Engineer: The target is methionyl-tRNA formyltransferase from Campylobacterales, possibly a single domain of it: MRDGVIDFRMSAVGIYNLIRALSQPYVGAEVVYNGKHYKVWEAKIVKVDLPNIESGKVLRVDSQGVLIKAYDDAILLTQHEFDTLPKEGDYF

The starting minibinder is: SKEERRKILIKNVKERLERIAKIVNKIKGKLKKLGMDEDDIDKYYDEEEEEPYIDEEMFEDEEIREEASDLVSRLLSFRSMKRTLQRLLEKLEQ

A model of the two together, with the target as the first chain:
Amino acid sequence: MRDGVIDFRMSAVGIYNLIRALSQPYVGAEVVYNGKHYKVWEAKIVKVDLPNIESGKVLRVDSQGVLIKAYDDAILLTQHEFDTLPKEGDYF
Amino acid sequence: SKEERRKILIKNVKERLERIAKIVNKIKGKLKKLGMDEDDIDKYYDEEEEEPYIDEEMFEDEEIREEASDLVSRLLSFRSMKRTLQRLLEKLEQ
């Protein structure tokens, strides 16, 4: 298993901590979207009450970032290297 | 060692700068395909324009205008990241 690849079945806090631990000037945490790896450098925890939404769902894509459901809450990717943004409703 | 760790950090920053350059080129290509003038695109990323803007007069179609605005916003974000990384690289290479 490659270290630094985000599994969205982790808690939002766990994902946040992984991103921080690998951020600048280290290698950067990664997400896999449509078979490609993208670096993620900054994120925020967003509290949500969405127990029926599976981990990995793209909840929102806007100027603030890409919001993705984690195990419990959500994680907003605020600094990342997507060349084409994920689509709302997609899954990681 | 300290020197080996410093060399790894320099390598990481350089690789990040290289990835940013590739992403920026893709974004510039998308803007050009939407009909934005190459001189305007260069102004937003490569030149010293402080606050570029997109207005309704540049693009008549609302969906195209929104897409262009999003792409320019992303271009400026990468410009900021590049500036920060270049400063960090200078410190690491001292």

All structures and binding effects here are model predictions, and experiments might show otherwise.

Would tryptophan in place of Leu9 and phenylalanine in place of Arg19, both in the binder's first helix, compromise its hold on the target?

Analyst: Yes, the predicted hold weakens, so the starting design remains the reference. In it, Leu9 rests on the target's Pro25 and Tyr26, while Arg19 lies against the target's Lys39 and forms a salt bridge with Glu81. Phenylalanine cannot supply that charge, though the variant has no reliable pose to show which substitution matters.

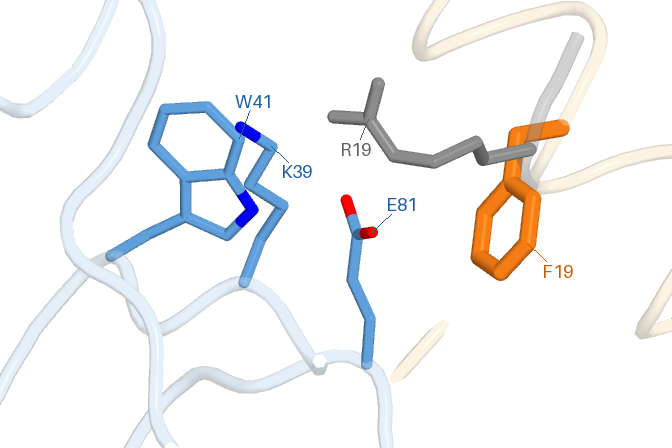
Phenylalanine in place of Arg19 near the target's Lys39, Trp41 and Glu81, with the old side chain gray, the new one orange and target residues blue. Throughout, dashed lines are the polar contacts of just the one model drawn; the text follows the consensus of the predictions, so the two can differ.

Engineer: What is the effect of arginine in place of Leu9, with phenylalanine in place of Arg74 and arginine in place of Ser80 in the third helix?

Analyst: Strongly positive, by prediction, and this becomes the reference. The binder shifts, and Arg9 has no stable contact. Position 74 trades a hydrogen bond to the target's Phe82 backbone for ring packing against Phe82, Thr84 and Leu85. Where Ser80 made no lasting contact, arginine reaches the backbone of the target's Ser63, Gln64 and Thr78 with hydrogen bonds. Both new sets of contacts plausibly help, but the credit cannot be divided.

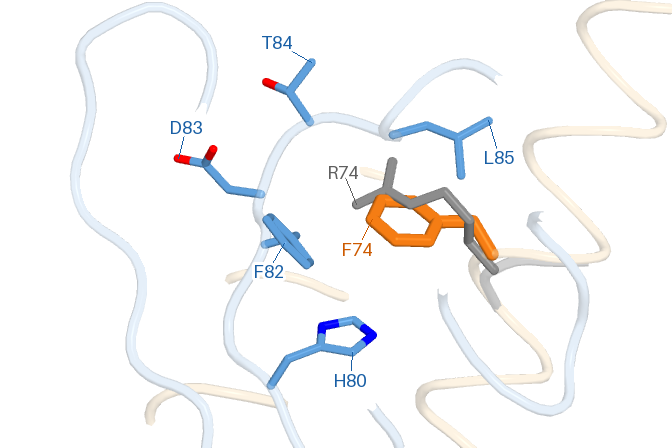
Phenylalanine in place of Arg74 near the target's Phe82, Thr84 and Leu85, with the earlier binder overlaid on the new pose.

Engineer: Were the binder to carry isoleucine in place of Arg16 and proline in place of Phe78, how would it fare?

Analyst: Likely far worse than the reference, with no dependable pose. Arg16 hydrogen-bonds to the target's Gln24 and Gln79 and leans on Trp41, while Phe78 meets the target's His80. Isoleucine cannot make those side-chain bonds, and proline may distort the third helix.

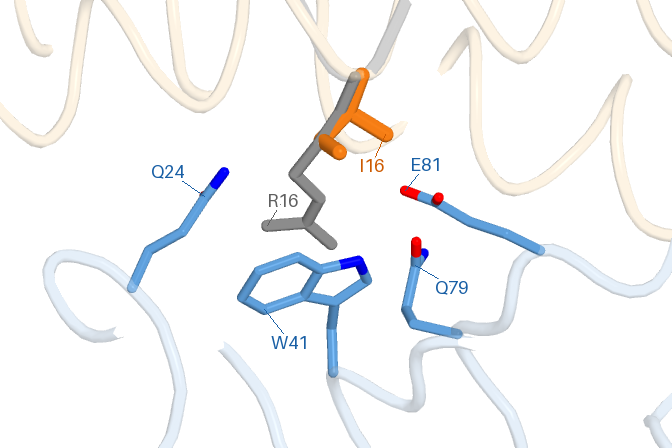
Isoleucine in place of Arg16, overlaid on the reference pose near the target's Gln24, Trp41 and Gln79.

Engineer: Would threonine in place of Ile23 and isoleucine in place of Met81 loosen the binder's grip?

Analyst: Yes, the predicted grip loosens greatly. The pose moves, and position 23 loses the target's Glu81, keeping only Asp83. Met81 lies along the target's Thr78, Gln79 and His80, whereas isoleucine reaches only Gln79. Shorter side chains seem to cover too little surface here.

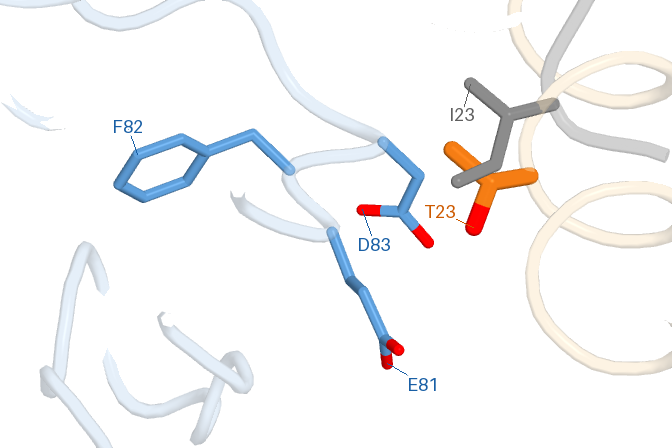
Threonine in place of Ile23 beside the target's Glu81, Phe82 and Asp83.

Engineer: What do lysine in place of Ser77 and glycine in place of the binder's Leu85 do to binding?

Analyst: The predicted effect is strongly negative, and no trustworthy pose emerges. Ser77 sits against the target's Ser63, where lysine may be too long. The binder's Leu85 only grazes the target's Gln79, but glycine could destabilize the third helix.

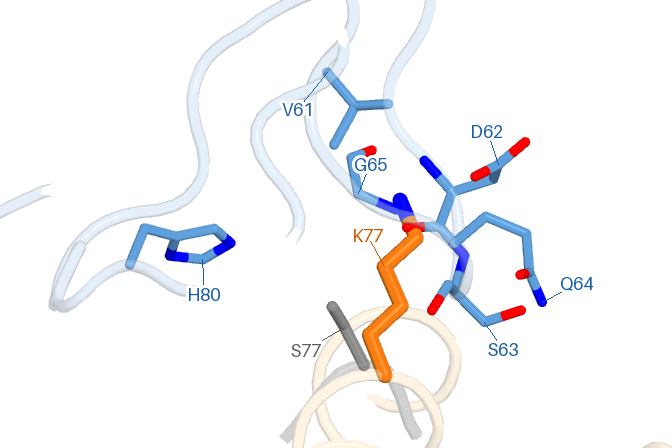
Lysine in place of Ser77, overlaid on the reference pose near the target's Asp62, Ser63 and His80.

Engineer: How would a variant with tryptophan in place of Arg16 and valine in place of Lys26 compare?

Analyst: Probably far below the reference, and its placement is uncertain. It gives up Arg16's hydrogen bonds to the target's Gln24 and Gln79, along with Lys26's salt bridge to the target's Asp83. Removing two positive charges probably suits this acidic stretch of the target poorly.

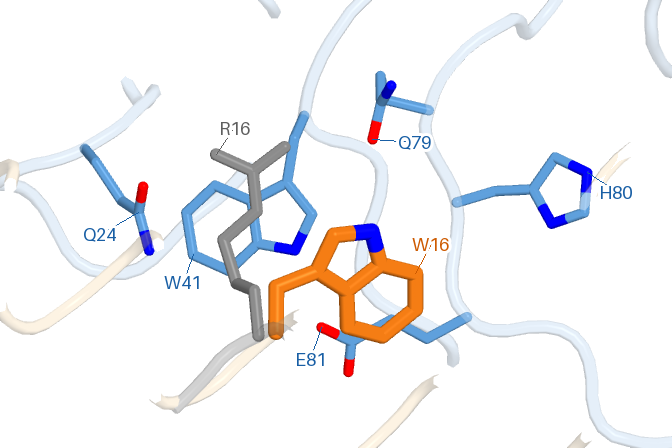
Tryptophan in place of Arg16, overlaid on the reference pose near the target's Trp41, Gln79 and Glu81.

Engineer: Would phenylalanine in place of Asn12 and serine in place of Asp70 compromise the hold?

Analyst: Unlikely; the hold would probably tighten, and both substitutions are kept. Asn12 contacts the target's Gln24, partly through a backbone hydrogen bond. Phenylalanine loses that bond but packs against both Gln24 and Trp41, plausibly a good aromatic pairing. Ser70 only brushes the target's Leu85, where aspartate rested, and the binder's Ser73 now meets the target's Asp62. Shedding a negative charge may also help.

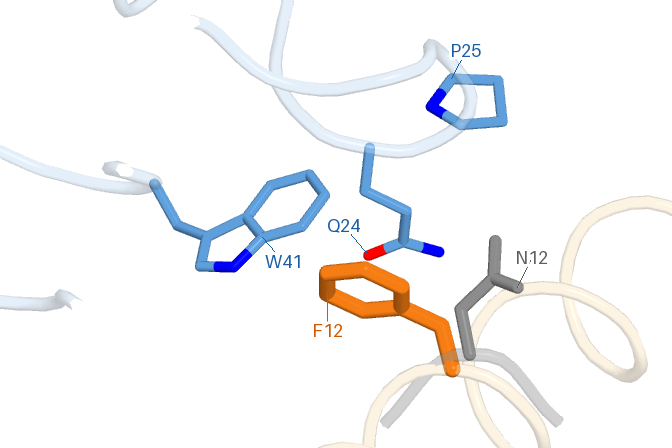
Phenylalanine in place of Asn12 beside the target's Gln24, Pro25 and Trp41.

Engineer: What is the effect of leucine in place of Lys26 and arginine in place of Met81?

Analyst: Sharply negative in the prediction, with no credible pose. Leucine cannot keep the salt bridge to the target's Asp83. Arginine puts a bulky, charged group where methionine fits against the target's Thr78, Gln79 and His80. Either could be responsible.

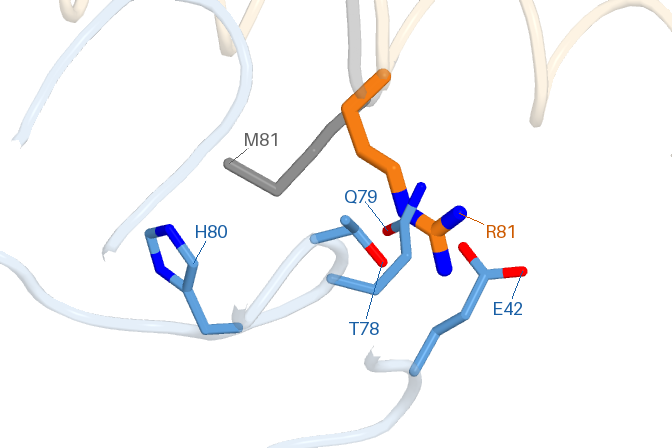
Arginine in place of Met81, overlaid on the reference pose near the target's Thr78, Gln79 and His80.

Engineer: Were it to carry glutamine in place of Lys30 and leucine in place of Phe78, how would the binder fare?

Analyst: Likely much worse than the reference. Neither new side chain keeps a stable contact. Lys30 only skims the target's Thr84, but Phe78 rests on the target's His80, so the missing ring may matter more. The binder's Ser73 and Phe74 also lose the target's Asp62 and Pro86, respectively.

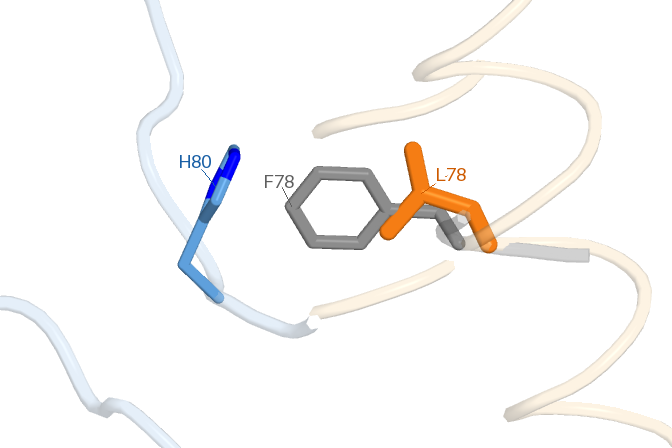
Leucine in place of Phe78 near the target's His80, with the earlier binder overlaid on the new pose.

Engineer: Would leucine in place of Phe12, lysine in place of Ser73 and tyrosine in place of Phe74 weaken the hold?

Analyst: Yes, probably by a lot. Position 12 leaves the target's Gln24 and Trp41 for Tyr26 and Val27, and position 73 loses the target's Asp62. Tyr74 hydrogen-bonds to the target's Phe82 backbone and touches His80 and Leu85, but gives up phenylalanine's packing on Val61, Phe82, Thr84 and Pro86. Its hydroxyl may fit this largely nonpolar patch badly.

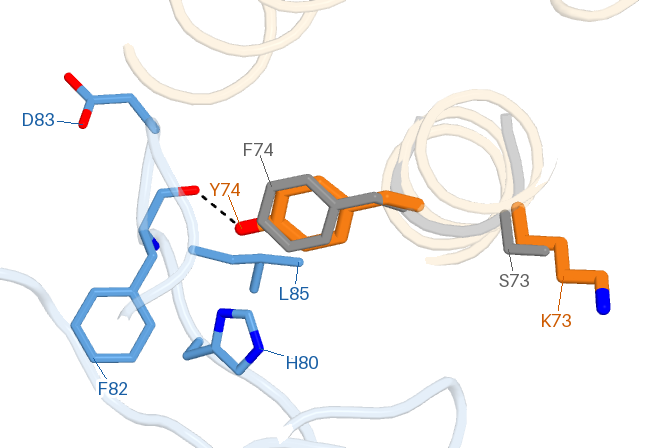
Tyrosine in place of Phe74 and lysine in place of Ser73 near the target's His80, Phe82 and Leu85, with the earlier binder overlaid on the new pose.

Engineer: What is the effect of asparagine in place of Lys30 and histidine in place of Phe78?

Analyst: Positive, as modelled, making this the reference. Asn30 drops lysine's faint touch on the target's Thr84. His78 exchanges packing on the target's His80 for a hydrogen bond to the Phe82 backbone. The binder's Arg16 also gains a bond to the target's His80 backbone, and Phe74 reaches Asp83. A ring that can hydrogen-bond seems well suited to position 78, although histidine is not tested alone.

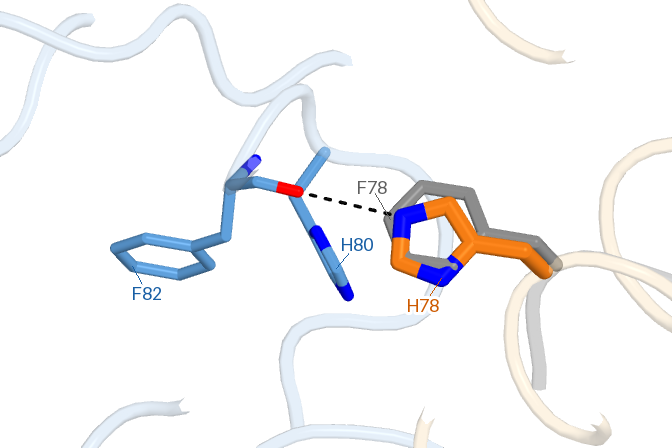
Histidine in place of Phe78 beside the target's His80 and Phe82.

Engineer: How would the binder do with tryptophan in place of Phe74 and glutamate in place of Met81?

Analyst: Likely far worse, without a convincing pose. Phe74 fits along the target's loop from Phe82 to Pro86, where tryptophan may be too large. Glutamate replaces methionine's nonpolar packing on the target's Thr78, Gln79 and His80 with a negative charge near an already acidic surface.

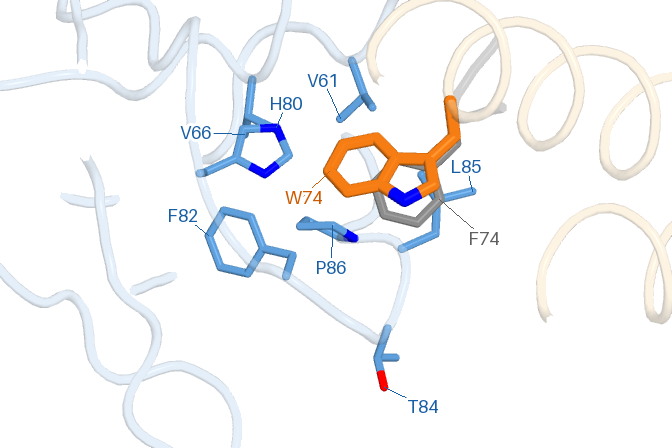
Tryptophan in place of Phe74 near the target's Val61, Phe82, Leu85 and Pro86.

Engineer: Would lysine in place of Arg9 and leucine in place of Lys26 compromise the hold?

Analyst: Yes, likely severely, and the pose is again unresolved. In the reference, Arg9 now rests on the target's Gln24, and lysine at least preserves its charge. Leucine removes the salt bridge to the target's Asp83, making it the likelier cause.

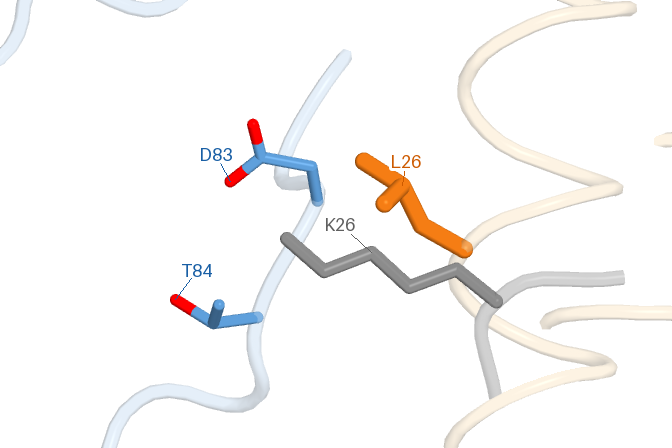
Leucine in place of Lys26 near the target's Asp83 and Thr84.

Engineer: What is the effect of alanine in place of Phe74 and glutamine in place of Ser77?

Analyst: Very negative, according to the prediction. Of the target loop that phenylalanine covers, alanine touches only Leu85. Position 77 moves from the target's Ser63 to pack on Gly65 and Leu85 and hydrogen-bond to His80 and the Asp62 backbone. Those gains apparently cannot offset the missing ring and Arg16's lost salt bridge to the target's Glu81.

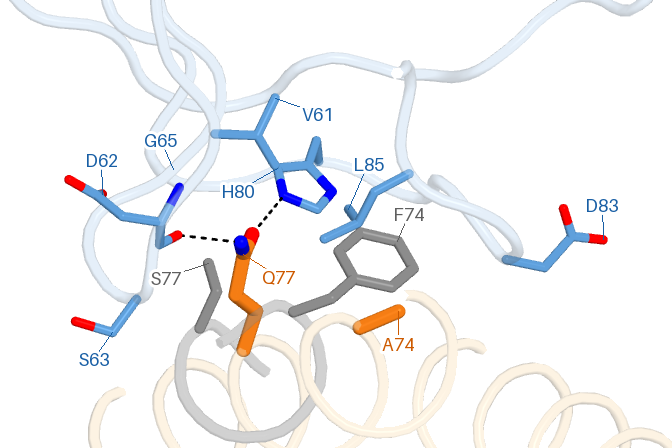
Glutamine in place of Ser77 and alanine in place of Phe74 near the target's Asp62, His80 and Leu85.

Engineer: Were the binder to carry tyrosine in place of Phe12 and leucine in place of Phe74, how would it fare?

Analyst: Likely worse than the reference. Tyr12 keeps the target's Gln24 but swaps Trp41 for Pro25. Leu74 still covers the target's Phe82 through Leu85 but misses Pro86, and Arg16 loses its bond to the target's His80 backbone.

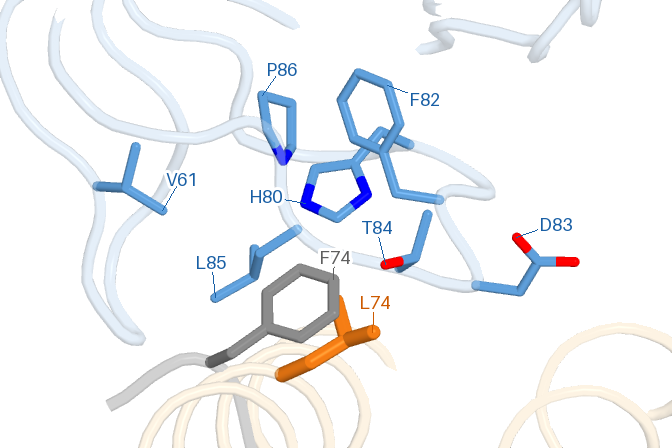
Leucine in place of Phe74 beside the target's loop from Phe82 to Pro86.

Engineer: Would lysine in place of Arg9, together with leucine in place of Phe74, loosen the hold?

Analyst: Yes, it probably would. Lys9 keeps the contact with the target's Gln24, while Leu74 again falls short of Pro86 and Arg16 loses the same backbone bond. The binder's Lys26 also comes near the target's Lys36, a like charge. The recurring losses suggest leucine is an incomplete stand-in for the ring.

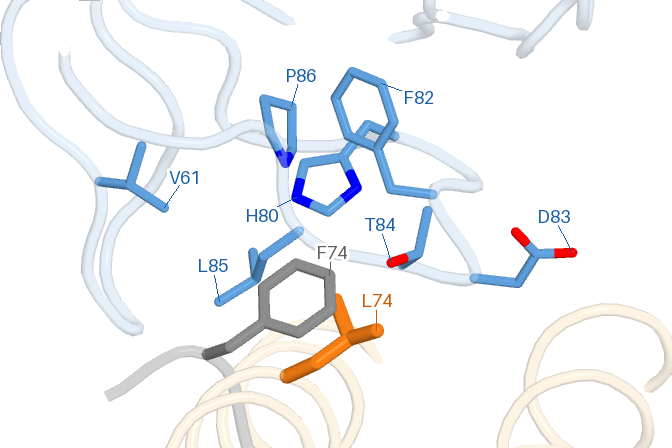
Leucine in place of Phe74 near the target's Phe82, Leu85 and Pro86.

Engineer: What is the effect of proline in place of Glu50, leucine in place of Phe74 and glutamine in place of the binder's Thr84?

Analyst: Negative, by prediction. Position 50, in a binder loop, has no lasting target contact either way. Gln84 turns a marginal touch on the target's Gln79 into a hydrogen bond, but Leu74 holds only the target's Thr84 and Leu85. Reduced coverage of that loop may outweigh the new bond.

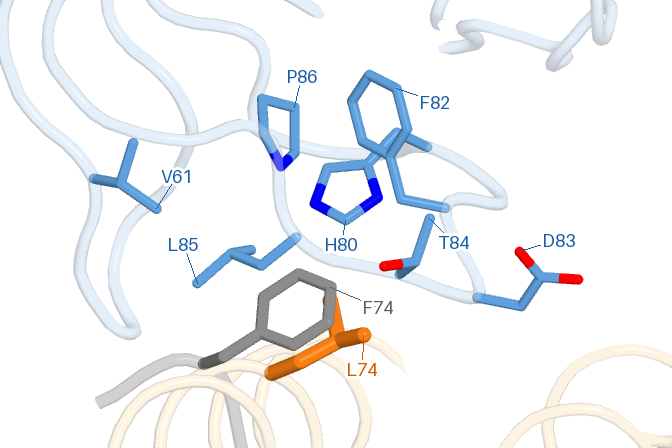
Leucine in place of Phe74 near the target's Thr84, Leu85 and Pro86.

Engineer: Which design comes out best overall?

Analyst: The one carrying Arg9, Phe12, Asn30, Ser70, Phe74, His78 and Arg80. It has a confidently modelled interface and is predicted to bind far better than the start: SKEERRKIRIKFVKERLERIAKIVNKIKGNLKKLGMDEDDIDKYYDEEEEEPYIDEEMFEDEEIREEASSLVSFLLSHRRMKRTLQRLLEKLEQ

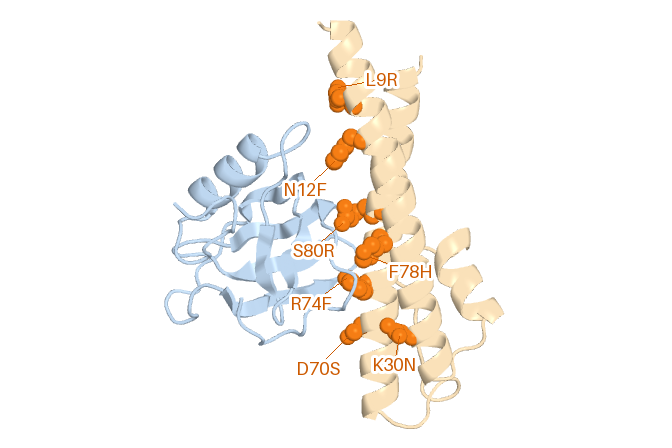
The final complex, with the target pale blue, the binder pale orange and side chains that differ from the start as orange spheres.

Engineer: What does this target want from a binder?

Analyst: On the binder's first helix, the predictions favor phenylalanine at 12 against the target's Trp41 and isoleucine at 23 against Glu81 through Asp83. They also favor positive charges: Arg16 and Arg19 for the target's Glu81, and Lys26 for its Asp83.

On the third helix, they favor phenylalanine at 74 across the target's Phe82 to Pro86 loop, and flexible, nonpolar methionine at 81 along Thr78 to His80. Histidine at 78 and arginine at 80 supply hydrogen bonds to the target's backbone, with small serines at 73 and 77.

They argue against removing those positive charges, resizing Phe74 or adding a hydroxyl to it, putting charge or branching at 81, and placing proline or glycine in the third helix. Since substitutions always come in groups, each single-position preference remains an inference.